# Mutating a nanobody against a DUF1318 protein

The target is a DUF1318 domain-containing protein from Enterobacterales.

Target sequence: MKAIYAGITAFFLLFSSASWALTLQDAKRQGLVGETLSGYLAPVNESAQAKEFADKINQARLEQYKKVAEQNGLRTEDVAKMAGKKLIDRAPSGEYVKGINGLWLKK

Starting nanobody binder, numbered sequentially along the chain: DVQLVESGGGLVQPGGSLRLSCAASESASDVSEMAWYRQGPGEQRELVAVINFLDNTKYADSVKGRFTISRDNAKNMVYLLMSNLRPEDTAVYYCNRKNRSPWGQGTQVTVSS

The two are predicted to dock like this:
Amino acid sequence: MKAIYAGITAFFLLFSSASWALTLQDAKRQGLVGETLSGYLAPVNESAQAKEFADKINQARLEQYKKVAEQNGLRTEDVAKMAGKKLIDRAPSGEYVKGINGLWLKK
Amino acid sequence: DVQLVESGGGLVQPGGSLRLSCAASESASDVSEMAWYRQGPGEQRELVAVINFLDNTKYADSVKGRFTISRDNAKNMVYLLMSNLRPEDTAVYYCNRKNRSPWGQGTQVTVSS
């Protein structure tokens, strides 16, 4: 029954082509989300799409911040702020960052 | 998503130095850790060095004091500076977002007289 096996393989490969899903780099370039001093993304335009995307990334970031905080005896919030400063400082031209005044700046 | 291309490998004499480069297709400045791995002939791939988003580093005992991981975020580059190379450092070297598929082609480092 080798033909059934080949058909299943092709079908699986077609479903694994989720490569057209929005990446973090694309979302930042398009101005959907931007970096903040807190170390978390915020929606630039407050759309439901932007909020959902930011929430997913922020959940993953929180897990990394907790890990680093535990390893170094720091508060998670302090690690996140350290990351936020670095992410804003190195954001490329054309991306949005949120300043201390709460306003968006396009780098 | 992120494509990583390793380069800088080659043939070098024992005691020599090489700098490996890892070019990322998009910013590697996300909060993920970046790492170098190596796989010697007939061996499993092993972790060599890690750098986190705060630039803290960690090394395998076998390379500590000889290898240095670093990054240049403006260029989306991660580096592995290898000094005082030994024949046992011979391997294909890979960079990766710490144990995430897909893996790149790697870059061959051969330490031989």

All structures and binding effects described here are computed, not measured.

## Trial 1

What does Ser27→Tyr, in the binder's CDR1 loop, do to the starting design?

Prediction: The mutation is neutral. The binder cannot be placed reliably on the target with either residue, so there are no contacts to interpret. The starting design remains the reference, the best design so far, on which each trial builds.

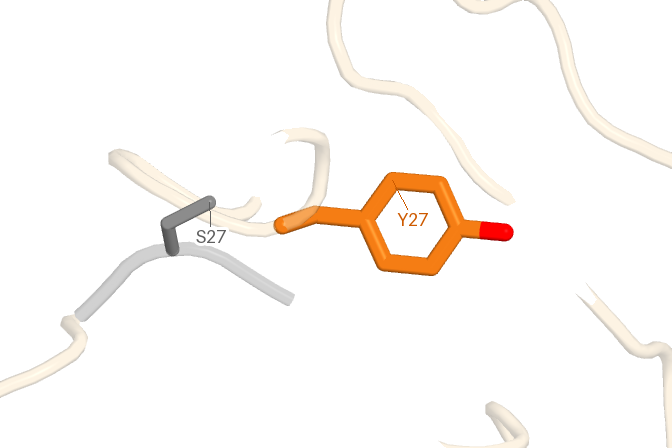
Ser27→Tyr, with the old side chain gray and the new one orange; target residues, blue in close-ups, are too distant to appear. Dashes in these pictures mark polar contacts in a single prediction; a bond that most other predictions lack is treated as absent in the text.

## Trial 2

Does removing a CDR1 negative charge with Glu26→Ala matter?

Prediction: Predicted affinity is essentially unchanged. The binding mode is uncertain with or without the carboxylate, and the reference keeps Glu26.

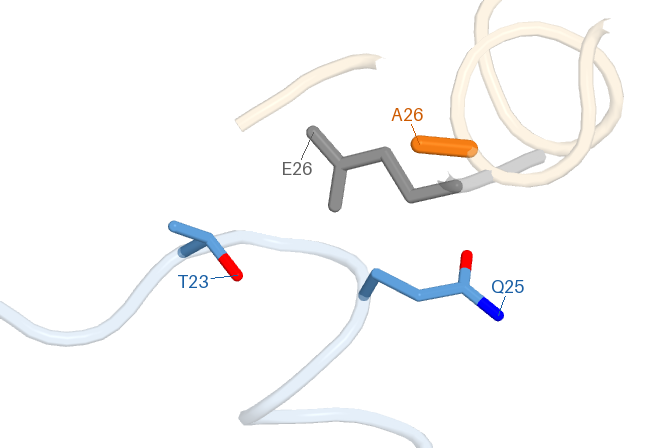
Glu26→Ala beside target Thr23 and Gln25.

## Trial 3

How does the binder respond to a longer polar side chain in CDR1, Ser29→Gln?

Prediction: Predicted affinity decreases. Neither version has a dependable position on the target, so contacts cannot explain the loss. The mutation is dropped.

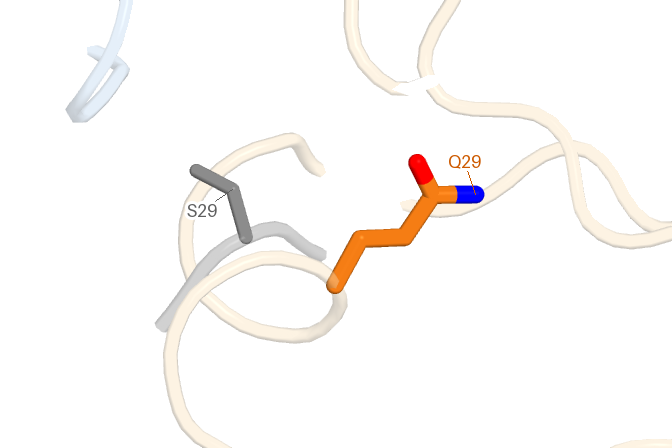
Ser29→Gln, with the old binder overlaid on the new pose and no target residue near enough to draw.

## Trial 4

What follows from Leu54→Gly in the binder's CDR2 loop?

Prediction: The mutation is predicted to be deleterious. Glycine removes a hydrophobic side chain and loosens the backbone. Either could matter, but the complex is too uncertain to tell. The reference keeps Leu54.

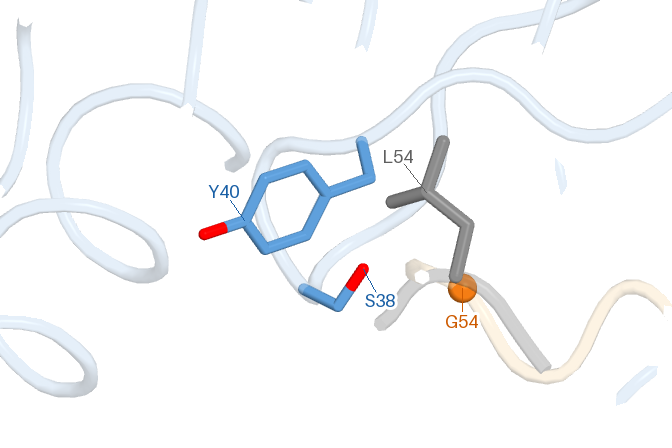
Leu54→Gly near target Ser38 and Tyr40, with the old binder overlaid on the new pose.

## Trial 5

What is the effect of Ser29→Phe/Phe53→Tyr, which adds a ring to CDR1 and a hydroxyl to CDR2?

Prediction: The pair is predicted to destabilize the complex and is discarded. No trustworthy interface emerges, and the loss cannot be assigned to either mutation.

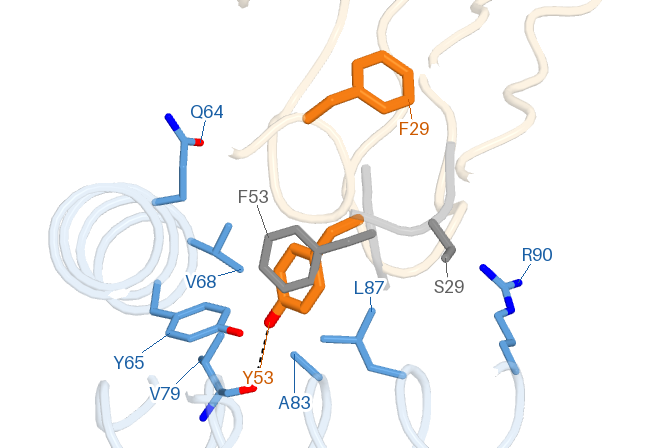
Ser29→Phe/Phe53→Tyr among target residues including Tyr65, Val68, Ala83 and Leu87.

## Trial 6

How does Asp55→Trp, exchanging a CDR2 acid for a bulky aromatic, fare?

Prediction: Predicted affinity decreases. The binder's placement is unresolved before and after, leaving no structural explanation. The reference keeps Asp55.

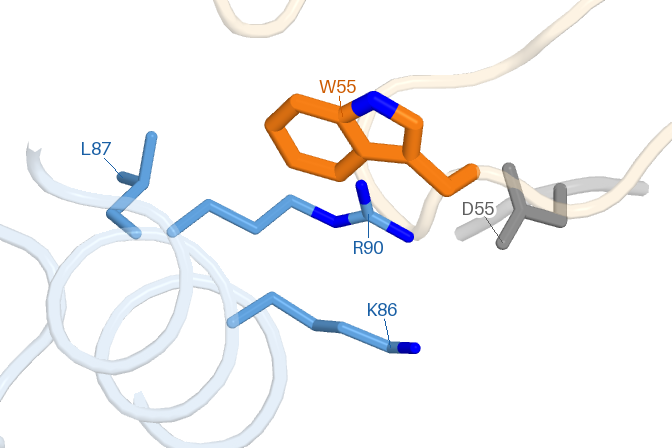
Asp55→Trp with target Lys86, Leu87 and Arg90.

## Trial 7

What happens when Leu54→Phe makes this CDR2 side chain aromatic?

Prediction: Predicted affinity increases, and this design becomes the reference. Previously hard to place, the binder now adopts a credible position, with its Phe54 against Met82 and Ala83 on a target helix. Since glycine fares worse than leucine here and phenylalanine better, a large hydrophobic side chain probably helps anchor the loop on this nonpolar patch.

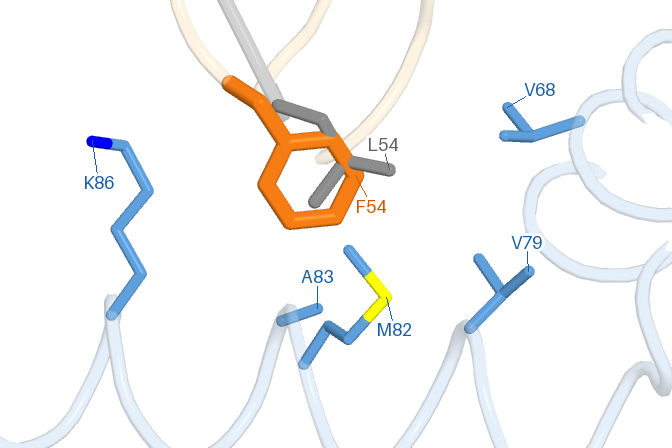
Leu54→Phe with target Val68, Val79, Met82, Ala83 and Lys86.

## Trial 8

What comes of Ser29→Asp/Phe53→Met, placing an acid in CDR1 and a flexible hydrophobic residue in CDR2?

Prediction: The pair is predicted to be beneficial, and both mutations are carried forward. Binder Ser29 has no lasting contact, whereas Asp29 lies against target Leu24 and Arg61 and forms a salt bridge with the arginine. Binder Asp30 switches its own salt bridge from target Arg61 to Arg90.

Binder Phe53 covers target Ala83, Lys86, Leu87 and Arg90, of which Met53 retains only Ala83. Better charge pairing may outweigh the reduced packing, although neither mutation is tested alone.

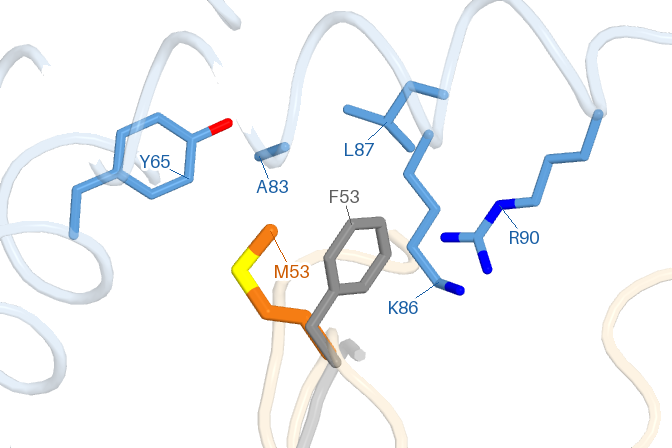
Phe53→Met with target Tyr65, Ala83, Lys86, Leu87 and Arg90.

## Trial 9

Does Asn56→Met, a polar-to-nonpolar change in CDR2, make a difference?

Prediction: It is predicted to stabilize the complex and joins the reference. Binder Asn56 has no persistent partner, while Met56 grazes target Asn72. Binder Met53 also gains contact with target Leu87, so the benefit may come partly from how the whole loop settles.

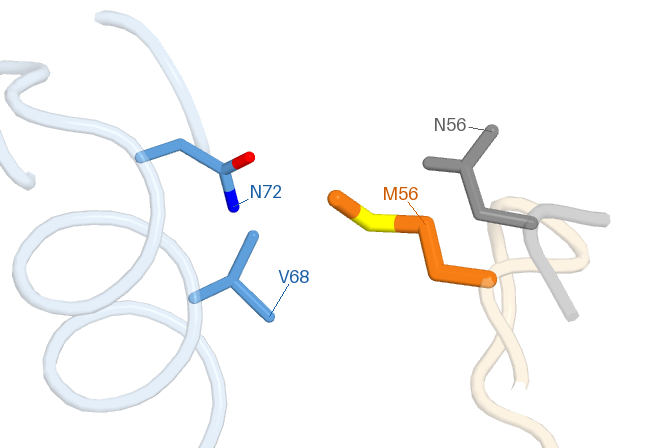
Asn56→Met near target Val68 and Asn72.

## Trial 10

What about a shorter, branched side chain at the same position, Met56→Val?

Prediction: Predicted affinity decreases, so the reference keeps Met56. Valine loses the light contact with target Asn72, and binder Met53 loses target Leu87. Both asparagine and valine trail methionine, suggesting that reach matters more here than hydrophobicity alone.

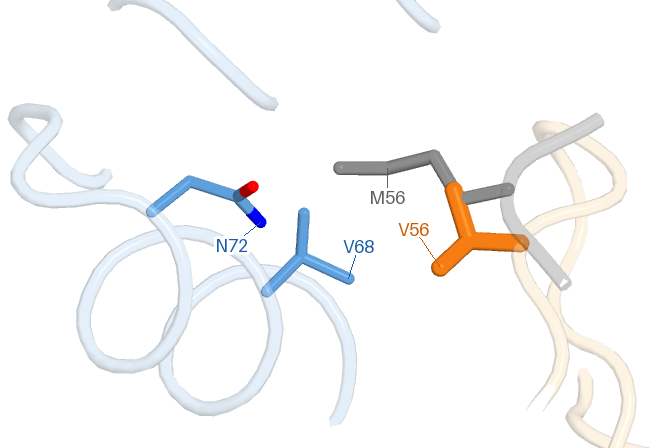
Met56→Val near target Val68 and Asn72.

## Trial 11

How does the CDR2 pair Phe54→Ile/Lys58→Phe compare with the reference?

Prediction: It is predicted to be deleterious and is not kept. Binder Ile54 still meets target Val79, Met82 and Ala83 but misses Val68, which Phe54 reaches in the reference. Binder position 58 trades a marginal contact with target Gln71 for one with Asn72.

Binder Glu33 and Asn52 now meet target Val68, and binder Met53 exchanges target Leu87 for Gln64. These shifts may compensate poorly for the lost ring, but the mutation at 58 could also be responsible.

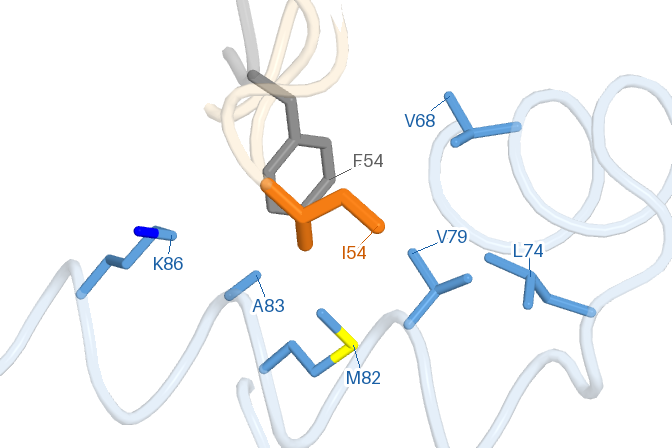
Phe54→Ile among target residues including Val68, Val79, Met82 and Ala83.

## Trial 12

What does Glu26→Tyr do at the start of CDR1?

Prediction: It is predicted to destabilize the complex, and the reference keeps Glu26. The glutamate rests against target Thr23, whereas tyrosine lies against target Gln25. This exchange of neighbours does not clearly explain the loss.

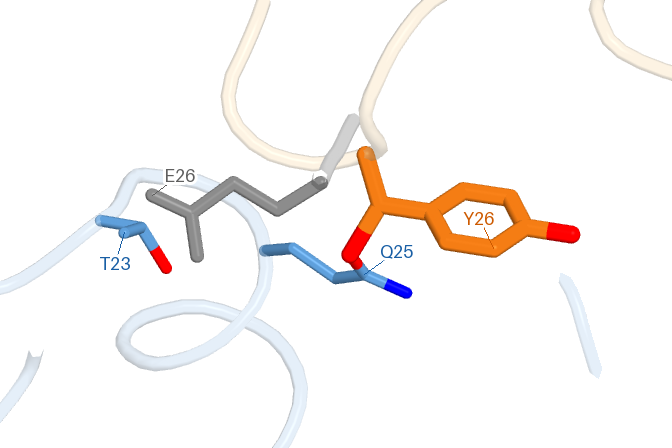
Glu26→Tyr beside target Thr23 and Gln25.

## Trial 13

What results from putting two rings into CDR1 with Ser27→Phe/Glu33→His?

Prediction: Predicted affinity decreases sharply, and the pair is rejected. Binder position 27 contacts target Gln25 either way. Binder Glu33 lies against target Gln64 and forms a salt bridge with Lys67; His33 makes hydrogen bonds to Gln64 but loses the bridge.

The missing charge pair is a plausible cause, even though an unfavorable approach between binder Lys98 and target Lys67 also disappears. The bulk of binder Phe27 may contribute too.

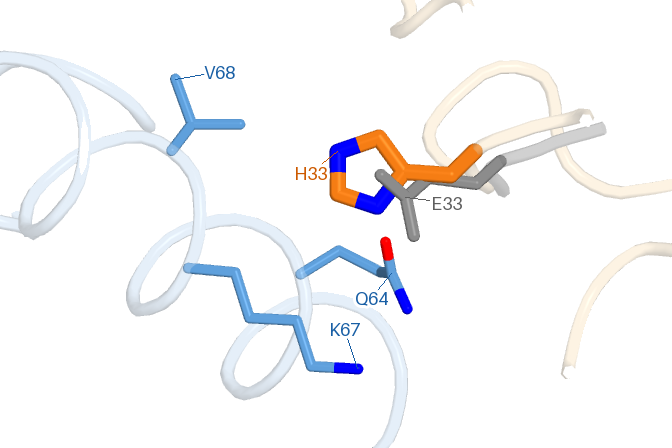
Glu33→His with target Gln64, Lys67 and Val68.

## Trial 14

How does Ser27→Gly/Asp30→Phe, removing one CDR1 side chain and making another aromatic, affect the complex?

Prediction: Predicted affinity increases, and both mutations enter the reference. Binder position 30 gives up its salt bridge with target Arg90, and the new ring nestles against Lys86, Leu87 and Arg90. Lysine and arginine have long hydrocarbon stems that, together with leucine, can accommodate a ring.

Binder position 27 leaves target Gln25 and only brushes Thr23 and Leu24. Hydrogen bonds involving the backbone appear from binder Glu26 and Ala28 to target Gln25, and from binder framework Asn73 to target Arg90. Glycine may let the loop fit more closely, but its contribution cannot be separated from the ring's.

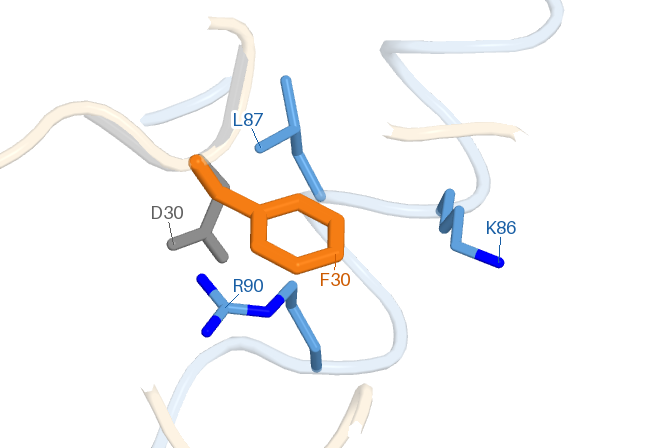
Asp30→Phe with target Lys86, Leu87 and Arg90.

## Trial 15

What is the consequence of trimming a CDR2 side chain with Thr57→Ala?

Prediction: The mutation is predicted to be neutral, so the reference keeps Thr57. Neither residue engages the target consistently. A salt bridge appears between binder Asp55 and target Lys86, but brings no evident net gain.

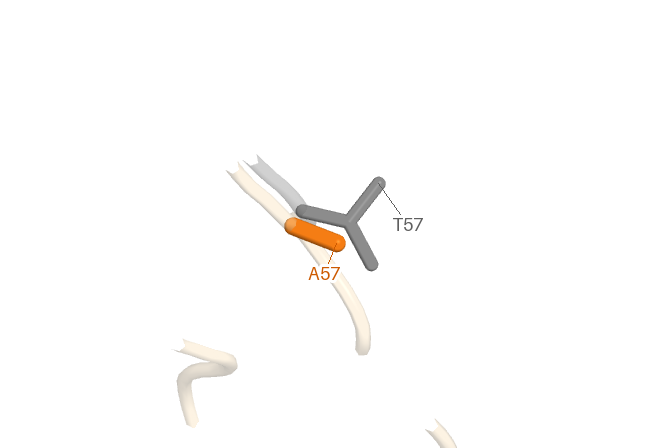
Thr57→Ala, with no target residue near enough to draw.

## Trial 16

What happens with Asp29→Glu/Val31→Ser, lengthening a CDR1 acid and making a nearby residue polar?

Prediction: The pair is predicted to be strongly deleterious and is discarded. In the reference, binder Asp29 contacts target Leu24 and pairs with Arg61, while binder Val31 sits among target Arg61, Gln64, Tyr65 and Leu87. After mutation, the binder can no longer be placed reliably. The longer acid may distort the salt bridge, or serine may leave a hydrophobic site unfilled; this trial cannot distinguish them.

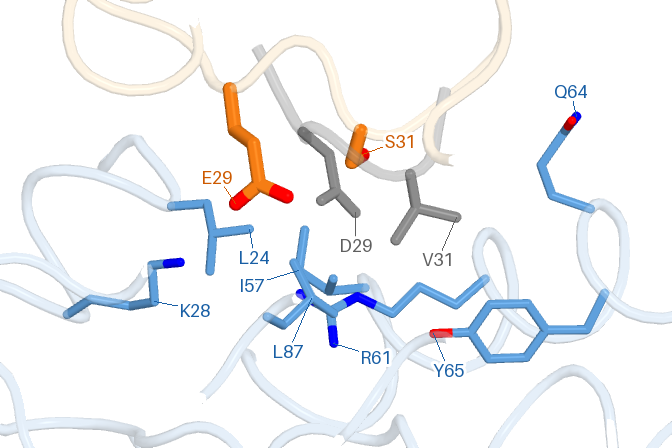
Asp29→Glu/Val31→Ser among target residues including Leu24, Arg61, Gln64, Tyr65 and Leu87.

## The resulting design

The best design overall comes from trial 14 and carries Ser27→Gly/Ser29→Asp/Asp30→Phe/Phe53→Met/Leu54→Phe/Asn56→Met. Its predicted binding is far better than the starting design's, and its interface is modelled with moderate confidence.

Final sequence: DVQLVESGGGLVQPGGSLRLSCAASEGADFVSEMAWYRQGPGEQRELVAVINMFDMTKYADSVKGRFTISRDNAKNMVYLLMSNLRPEDTAVYYCNRKNRSPWGQGTQVTVSS

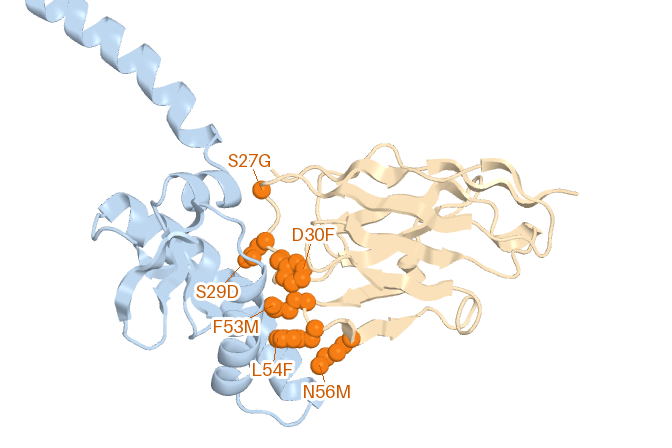
The whole final complex, with the target pale blue, the binder pale orange and side chains that differ from the start as orange spheres.

## What this target wants from a binder

The predictions favor hydrophobic CDR1 and CDR2 side chains against the target's helices. The clearest case is an aromatic ring at binder position 54, over target Val68, Val79, Met82 and Ala83. Binder Phe30, Val31 and Met53 gather around target Leu87, and a long side chain at binder position 56 reaches target Asn72.

They also favor acids facing particular positive charges: binder Glu26, Asp29 and Glu33 pair with target Arg29, Arg61 and Lys67, respectively. Beside target Arg90, however, the preferred design has a ring at binder position 30, accompanied by glycine at 27 and backbone hydrogen bonds to target Gln25. Support for the preferred residues at binder positions 27, 29, 30, 31, 33 and 53 comes from paired mutations, so their individual roles are inferred.

The predictions disfavor shrinking binder residues 54 or 56, and placing tyrosine at 26, glutamine at 29 or tryptophan at 55. Above all, they favor keeping the binder's Asp29, Val31 and Glu33, since the largest predicted losses accompany the pairs that disturb them.